# Design review: an antibody Fv against a bacterial rhodanese domain-containing protein

Target, a bacterial rhodanese domain-containing protein: MEIKIITREELVNLQKEKKPKLIDVLDRKSYEKEHLPGALSIPLDELSGKAGELLPNKDELIITYCGGFDCPASTKAAKILLGQGYKNVLDYKGGLEDYKAGKLPLESGCHCQ

Starting Fv, with heavy (HC) and light (LC) chains each numbered sequentially: VH: QVQLVQSGAEVKKPGASVKVSCKASGYNITSYLHHWVRQAPGQGLEYMGWIYAGNGKTNYAQKFQGRVTMTRDTSISTVYMEVRRLRSDDTAVYYCATGEYPDDVWGQGTLVTVSS VL: DIVMTQSPSSLSASVGDRVTITCRASQNIDEFLHWYQHEPGKAPKLLIYAASQLAGGVTSRFSGSGSGTDFTLTISTLQPEDFATYYCLQDDSEIDTFGGGTKVDIK

Predicted complex (target, then binder):
């Protein structure tokens, strides 16, 4: 089972069609400043301990992202989730940097869990 | 069936360049990172870097920064690795690989010999 | 780059022996440590991923343990096909690094 990377176009299409769970794995200060619409804040260092509670459906489509291609956190998050038995995990490795380059709207504020 | 097939062995002189191809079949190369690894005679495995074929983004190990270029041609499902300013210690078998968990797929390796 | 220090660099063992190989990371890499087997003339083969998980089709004679900086590969009962060189690999950083390898030779 490999880590599948998706493009911005694939992300947008999936958001229209399937309502995936978007996981922002940056720290909470970064999340509060800006994040993808509807994203949940689960920082990488908390993910192993909190995934079962915050993501109870292991069959749902989950997309992890962080700051950009040079940030390893989204890929690591996807690996953690796959190792915990989540079936459908995608890595939006382009992250915030790529999303902003596409001029798509962002959200701000706390969506605390 | 996922498969990686590399170009054939090459003999080069010091100062030249070599470009190794890695053709993929059985999957979409734009969905995964592709890695390059080499092994010089009598030495261990050495990681060189990766390319994301979806947008061409690359990341190189520090030792190879400035001498290695990785590219792709998605129309023929192929990634490439080029080493410039070859030295005798670049003599090695070069591997491409994709997929890390729980399975990996490796090319068959390409021997590059650098000699005067 | 994260430095992976692997011990021993070589060992001699007999069929039936228990073999233990260690790998130390220069910084915490959590469980992002993998073990490969490499036989001359073949591509490397993944044995263990995420420190302790068996790769597909790999015999349970192989096991892995550890987290953080110290990791161990164990071959419980060495078989003739296990004489090869073994490498650890970390993928915690954006650039992977291999350990120096452990050559397991027939005694």
């Amino acid at each position: 089972m490999e880590i599948k990377i998706i493009t911005r176009e694939e992300l947008v299409n999936l958001q229209k069609e399937k309502k995936p769970k978007l996981i922002d794995v940056l720290d909470r200060k970064s999340y509060e400043k800006e994040h993808l619409p509807g994203a949940l804040s689960i920082p990488l260092d908390e993910l192993s301990g909190k995934a079962g509670e915050l993501l109870p459906n292991k069959d749902e489509l989950i997309i992890t992202y962080c700051g950009g291609f040079d940030c390893p956190a989204s890929t690591k998050a996807a690996k953690i989730l796959l190792g915990q038995g989540y079936k459908n995990v995608l890595d939006y490795k382009g992250g915030l940097e790529d999303y902003k380059a596409g001029k798509l709207p962002l959200e701000s504020g706390c969506h605390c869990q | 069936q996922v498969q990686l097939v590399q170009s054939g062995a090459e003999v080069k002189k010091p100062g030249a360049s070599v470009k190794v191809s890695c053709k993929a079949s059985g999957y979409n190369i734009t969905s995964y990172l592709h890695h390059w690894v080499r092994q010089a005679p009598g030495q261990g495995l050495e990681y060189m870097g990766w390319i994301y074929a979806g947008n061409g983004k690359t990341n190189y190990a520090q030792k190879f920064q400035g001498r290695v270029t990785m590219t792709r041609d998605t129309s023929i499902s192929t990634v490439y690795m080029e080493v410039r300013r070859l030295r005798s210690d670049d003599t090695a078998v070069y591997y491409c690989a994709t997929g890390e968990y729980p399975d990996d797929v490796w090319g068959q390796g390409t021997l590059v010999t650098v000699s005067s | 780059d994260i430095v992976m220090t692997q011990s021993p660099s070589s060992l001699s063992a007999s069929v039936g022996d228990r073999v233990t190989i260690t790998c130390r990371a220069s910084q915490n890499i959590d469980e992002f440590l993998h073990w490969y087997q490499h036989e001359p003339g073949k591509a490397p083969k993944l044995l263990i991923y995420a420190a302790s998980q068996l790769a597909g089709g790999v015999t349970s004679r192989f096991s892995g343990s550890g987290s953080g900086t110290d990791f161990t590969l164990t071959i419980s009962t060495l078989q003739p096909e296990d004489f090869a060189t073994y490498y650890c690999l970390q993928d915690d950083s954006e650039i992977d690094t291999f350990g120096g390898g452990t050559k397991v030779d027939i005694k």

Every structure and binding outcome here is computed rather than measured.

## Trial 1: HC G99H

HC G99, in CDR-H3, only grazes target E2. Predicted binding by the G99H variant trails far behind that of the running best, the starting Fv. The histidine finds no lasting partner, and the loop probably has little room for a ring here.

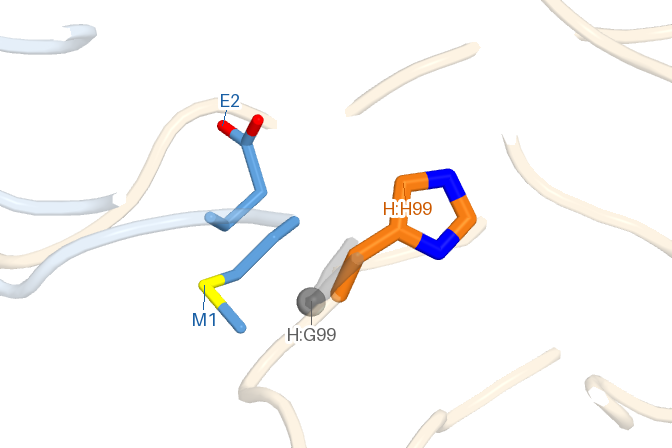
HC G99H beside target M1 and E2, with the old side chain gray, the new one orange and target residues blue. Throughout, dashed lines are the polar contacts of just the one model drawn; the text follows the consensus of the predictions, so the two can differ.

## Trial 2: HC P102H

HC P102, in CDR-H3, rests against target M1. P102H seems to leave predicted affinity intact and is not kept. The histidine leaves M1 and LC E94 loses target P72, but HC L33, Y101 and D104 gain target E2, I3 and M1 respectively, which may compensate.

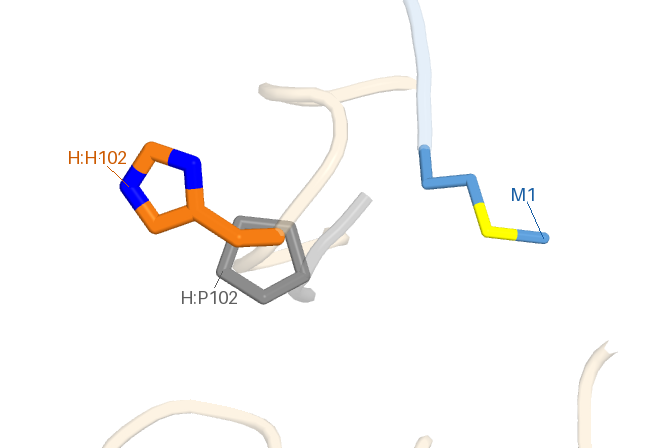
HC P102H beside target M1.

## Trial 3: HC Y52E

HC Y52, in CDR-H2, lies against target I5 and F69. The Y52E variant is predicted to engage the target far less strongly than the running best does. No reliable bound arrangement emerges, plausibly because a carboxylate suits these nonpolar neighbors poorly.

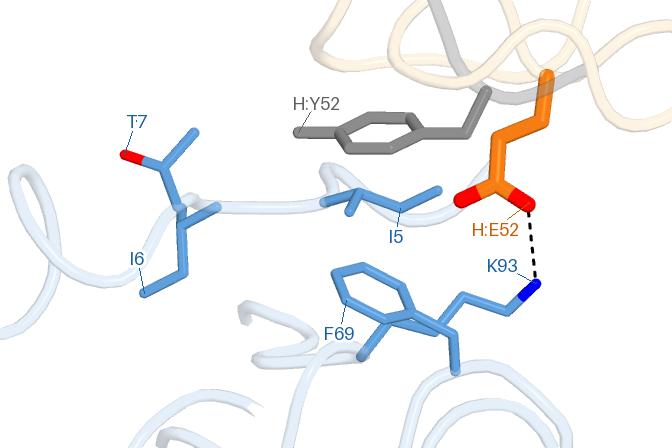
HC Y52E with target I5, I6, T7, F69 and K93.

## Trial 4: HC Y52F/HC Y101V/LC D92F

HC Y52 touches target I5 and F69. HC Y101, in CDR-H3, meets target K79 and shares a backbone hydrogen bond with target E2, while LC D92, in CDR-L3, holds target K76 through a salt bridge and a backbone hydrogen bond. With these mutations, predicted affinity holds, and the running best stays.

HC F52 keeps both partners, suggesting that the hydroxyl is dispensable. HC V101 disengages, and LC F92 retains only the backbone bond. The contacts do not explain why these losses are tolerated.

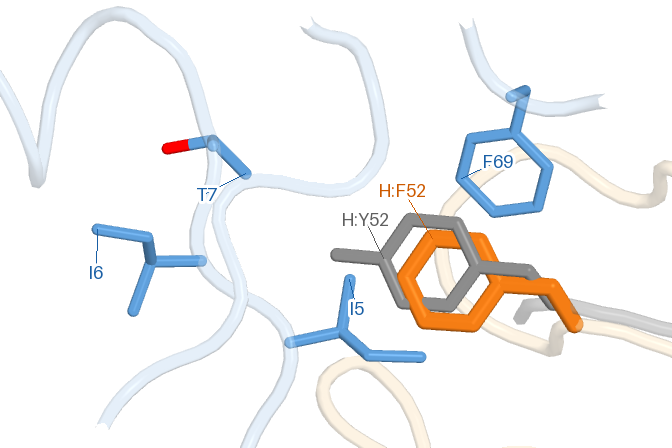
HC Y52F with target I5, I6, T7 and F69.

## Trial 5: HC Y52R

Arginine replaces the HC ring lying against target I5 and F69. Compared with the running best, Y52R produces far looser predicted binding. The variant cannot be placed reliably, so this patch appears to disfavor charge of either sign.

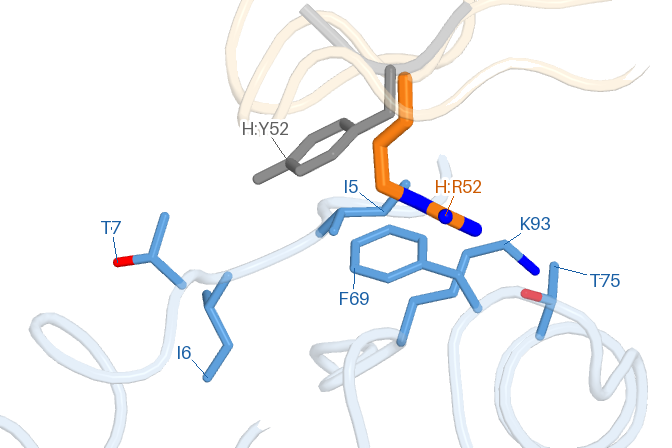
HC Y52R laid onto the earlier design's pose, with target I5, I6, T7, F69, T75 and K93.

## Trial 6: HC S31E/G99V/Y101P

HC S31, in CDR-H1, touches target K4 and pairs with the backbone of target I5. HC G99 grazes target E2, and HC Y101 engages target E2 and K79. When you put these mutations into the binder, predicted affinity falls.

HC E31 keeps serine's contacts and adds a salt bridge to K4, but HC V99 has no stable partner and HC P101 only brushes target M1 and E2. Proline lacks an amide hydrogen and constrains the loop, which may contribute.

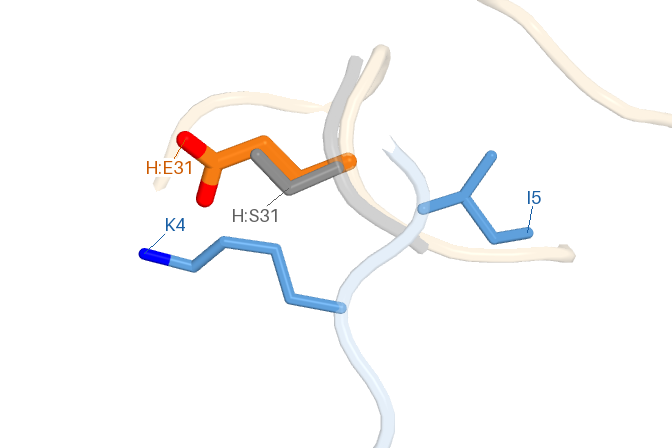
HC S31E with target K4 and I5.

## Trial 7: HC P102W/HC D103M/LC F32N

HC P102 touches target M1, HC D103 brushes target M1 and E2, and LC F32, in CDR-L1, covers target helix residues K76, K79 and I80. Predicted binding by this variant falls far short of the running best's.

Neither new HC residue engages the target steadily, and LC N32 offers only a hydrogen bond to K79. Losing the ring's broad contact is a plausible cause, though it is not isolated.

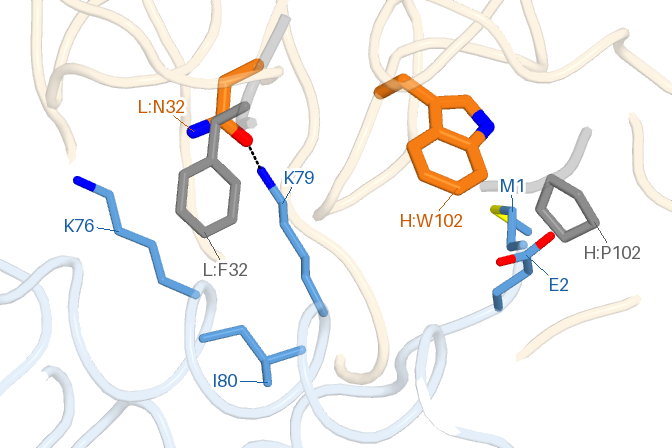
LC F32N and HC P102W with target M1, E2, K76, K79 and I80.

## Trial 8: LC E31Q

LC E31, in CDR-L1, has no persistent target partner. E31Q seems to enhance predicted affinity, and the variant becomes the running best.

The glutamine merely brushes target I80. Elsewhere, HC L33 gains target E2, HC Y101 gains target I3, and HC D104 hydrogen-bonds to the backbone of target M1. Similar gains brought no benefit in trial 2, so removing the charge may matter more than these contacts.

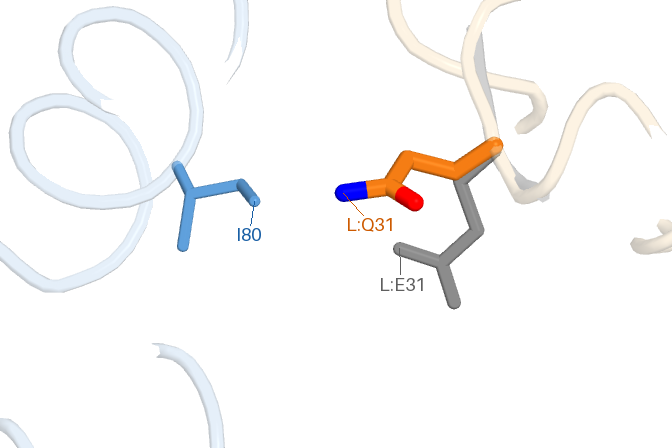
LC E31Q beside target I80.

## Trial 9: HC Y101V

HC Y101 now touches target M1, E2, I3, K79 and L82, with a backbone hydrogen bond to E2. The Y101V variant is expected to engage the target less strongly than the running best does.

Valine only skims E2 and L82, and is probably too short to span the target's N-terminus and helix. Its tolerance in trial 4 may reflect the accompanying mutations or the smaller role of Y101 in that background.

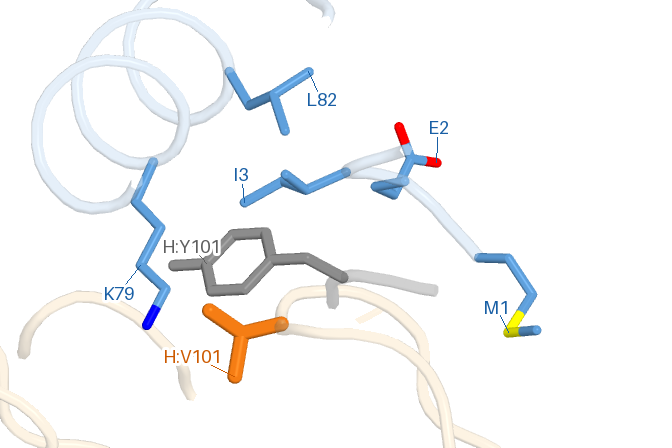
HC Y101V with target M1, E2, I3, K79 and L82.

## Trial 10: HC K57Y/HC P102H/LC E94N

HC K57, in CDR-H2, touches target F69 and forms a salt bridge with target D70. HC P102 grazes target M1, while LC E94, in CDR-L3, meets target P72 and forms a salt bridge with target K93. As a result of these mutations, predicted affinity increases, and all three join LC E31Q in the running best.

Both salt bridges go, but contacts gather around D70. HC Y57 lies against F69 and D70 and hydrogen-bonds to the latter, as does HC N59, while LC N94 also touches it. HC H102 has no stable partner. A better fit around this target loop may explain the gain, though no single mutation can be credited.

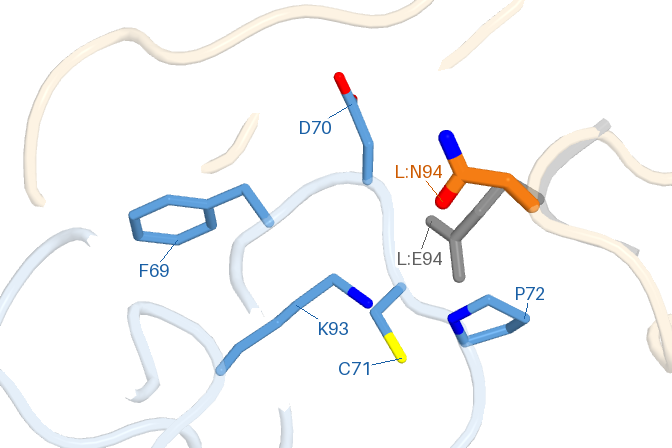
LC E94N with target F69, D70, C71, P72 and K93.

## Trial 11: HC Y27V

HC Y27, in CDR-H1, rests against target M1. Compared with the running best, Y27V produces roughly equivalent predicted binding and is not kept. Valine loses M1, but LC Y49 picks it up, perhaps compensating. The hydrogen bonds from HC Y57 and N59 to target D70 also vanish, suggesting that they are not essential.

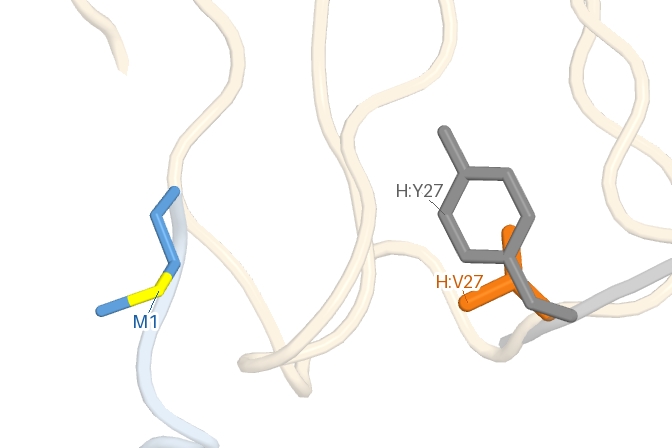
HC Y27V beside target M1.

## Trial 12: HC Y57S/LC Q31L/LC F32S

HC Y57 engages target F69 and D70, LC Q31 brushes target I80, and LC F32 covers target K76, K79 and I80. When you put these mutations into the binder, predicted affinity falls sharply. HC S57 keeps only F69, and both LC positions disengage. Shrinking two aromatics to serine probably leaves both patches poorly covered.

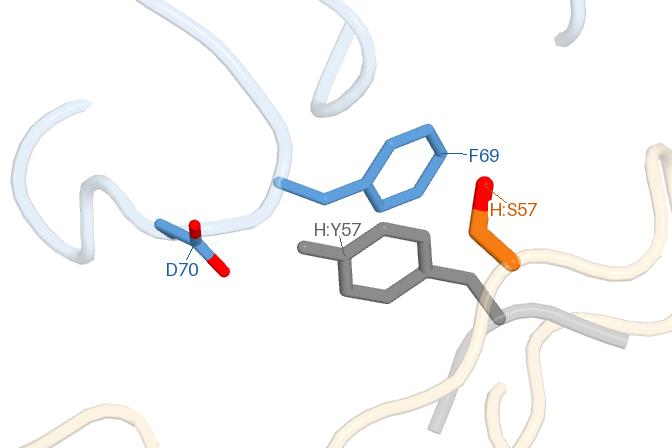
HC Y57S with target F69 and D70.

## Trial 13: HC S31G/Y52D/N59K

HC S31 engages target K4 and I5, HC Y52 touches target I5 and F69, and HC N59 hydrogen-bonds to target D70. Predicted binding by this variant lags far behind the running best's. No dependable complex emerges. Charge at HC 52 is a likely contributor, given trials 3 and 5, though the other mutations may also hurt.

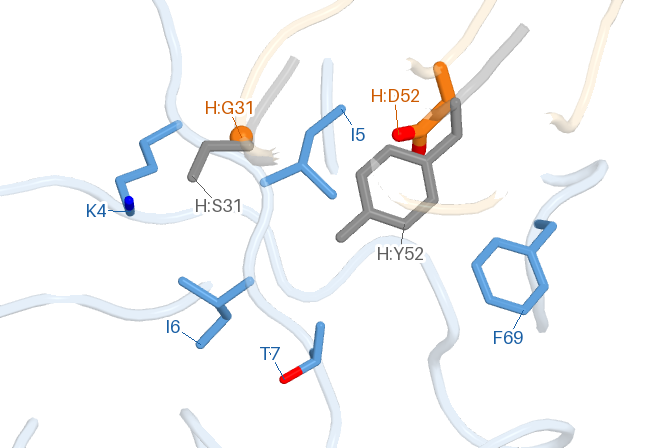
HC S31G and Y52D with target K4, I5, I6, T7 and F69.

## Trial 14: HC Y52E

HC Y52 still lies against target I5 and F69 in the running best. Y52E seems to diminish predicted affinity, though less severely than in trial 3. Glutamate keeps F69 but loses I5, and LC F32 loses target I80. The mutations carried forward may help the complex withstand a poorly suited charge.

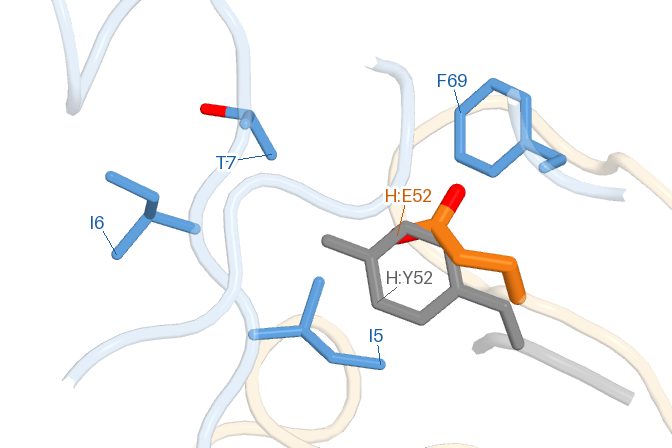
HC Y52E with target I5, I6, T7 and F69.

## Trial 15: HC L33F

HC L33, in CDR-H1, sits against target I5 and K93. The L33F variant is predicted to engage the target far less strongly than the running best does. Its placement is uncertain, but since both side chains are nonpolar, the ring's bulk and rigidity are the likely problem.

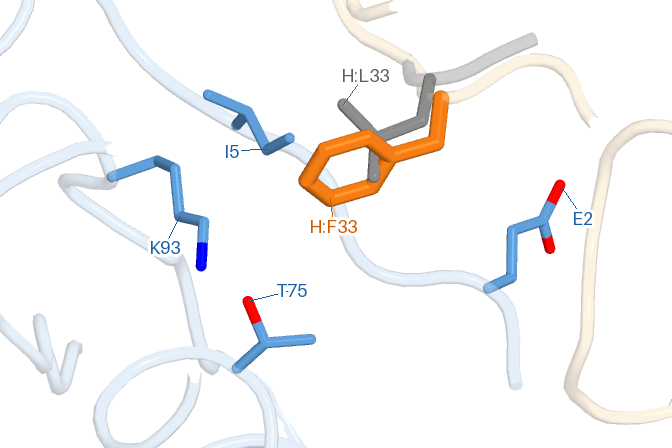
HC L33F with target E2, I5, T75 and K93.

## Trial 16: HC Y32T

HC Y32, in CDR-H1, lies along target M1, I3 and K4. As a result of Y32T, predicted affinity decreases steeply. Threonine touches only target E2 and apparently cannot replace the ring's coverage of the N-terminal segment.

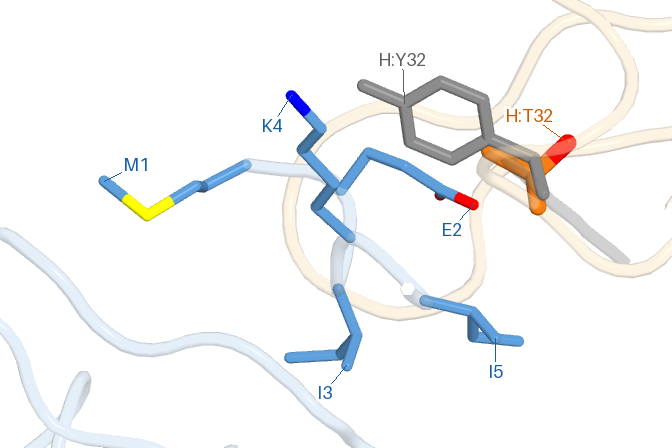
HC Y32T with target M1, E2, I3, K4 and I5.

## Trial 17: HC S31R/HC Y101K/LC F32Y

HC S31 engages target K4 and I5. HC Y101 touches target I3, K79 and L82 and hydrogen-bonds to the backbone of target G83, while LC F32 covers target K76, K79 and I80. Compared with the running best, these mutations produce far looser predicted binding.

HC R31 keeps the I5 backbone bond and trades K4 for a salt bridge with target E10. HC K101 disengages, and LC Y32 retains only K76. Lost packing and added positive charge near target lysines may both contribute.

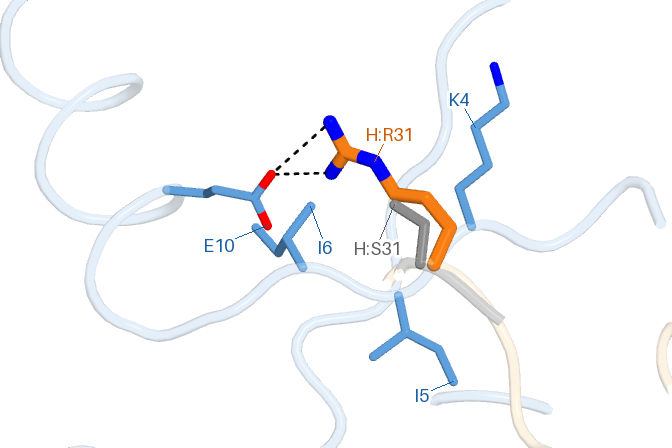
HC S31R with target K4, I5, I6 and E10.

## Trial 18: HC S31H/LC F32L/LC D92A

HC S31 meets target K4 and I5, LC F32 covers target K76, K79 and I80, and LC D92 bonds to K76. When you put these mutations into the binder, predicted affinity drops sharply.

HC H31 keeps serine's contacts and adds a hydrogen bond to target E10. LC L32 loses I80, and LC A92 touches K76 without the salt bridge or backbone bond. A weaker hold on the helix is the likeliest explanation.

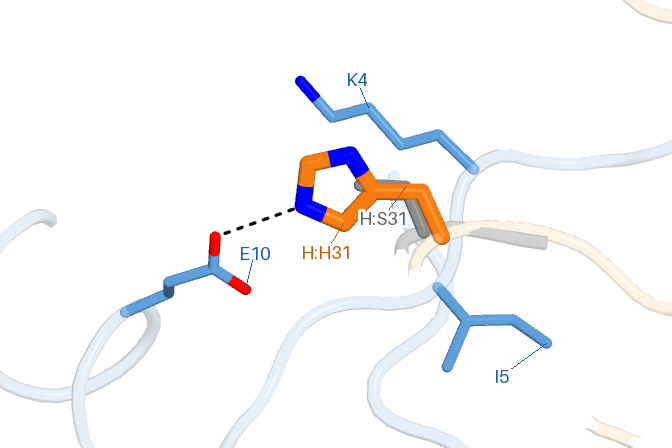
HC S31H with target K4, I5 and E10.

## The best design

The trial 10 design, carrying HC K57Y/HC P102H/LC E31Q/LC E94N, is the best overall. It is predicted to bind far better than the starting Fv, with a confidently modelled interface.

Final sequence: VH: QVQLVQSGAEVKKPGASVKVSCKASGYNITSYLHHWVRQAPGQGLEYMGWIYAGNGYTNYAQKFQGRVTMTRDTSISTVYMEVRRLRSDDTAVYYCATGEYHDDVWGQGTLVTVSS VL: DIVMTQSPSSLSASVGDRVTITCRASQNIDQFLHWYQHEPGKAPKLLIYAASQLAGGVTSRFSGSGSGTDFTLTISTLQPEDFATYYCLQDDSNIDTFGGGTKVDIK

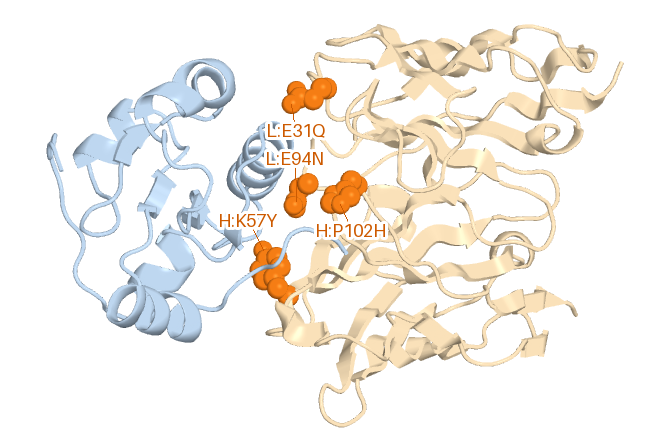
The whole final complex, with the target pale blue, the binder pale orange and side chains that differ from the start as orange spheres.

## What the predictions favor

Along the target's N-terminal segment, the predictions favor backbone pairing supported by aromatic packing. HC S31 pairs with target I5, HC G99 with target E2, and HC E100 and D103 with target M1. Tyrosine is favored at HC 32 and 101, glycine at HC 99 and leucine at HC 33. HC 27 and 102 each tolerate the one substitution tried alone.

Against target I5 and F69, HC 52 needs an uncharged aromatic ring. Around target D70, HC Y57 and LC N94 are favored as part of a combination. At the target helix, the preferred arrangement has LC F32 across target K76, K79 and I80, with acidic LC D91 and D92 pairing with the lysines, although none of these three is tested alone. Glutamine is preferred to glutamate at LC 31.

The predictions argue against charge at HC 52, extra bulk at HC 33 or 99, and shrinking the aromatics at HC 32, HC 101 or LC 32. New polar contacts from HC 31 do not rescue variants that give up packing elsewhere.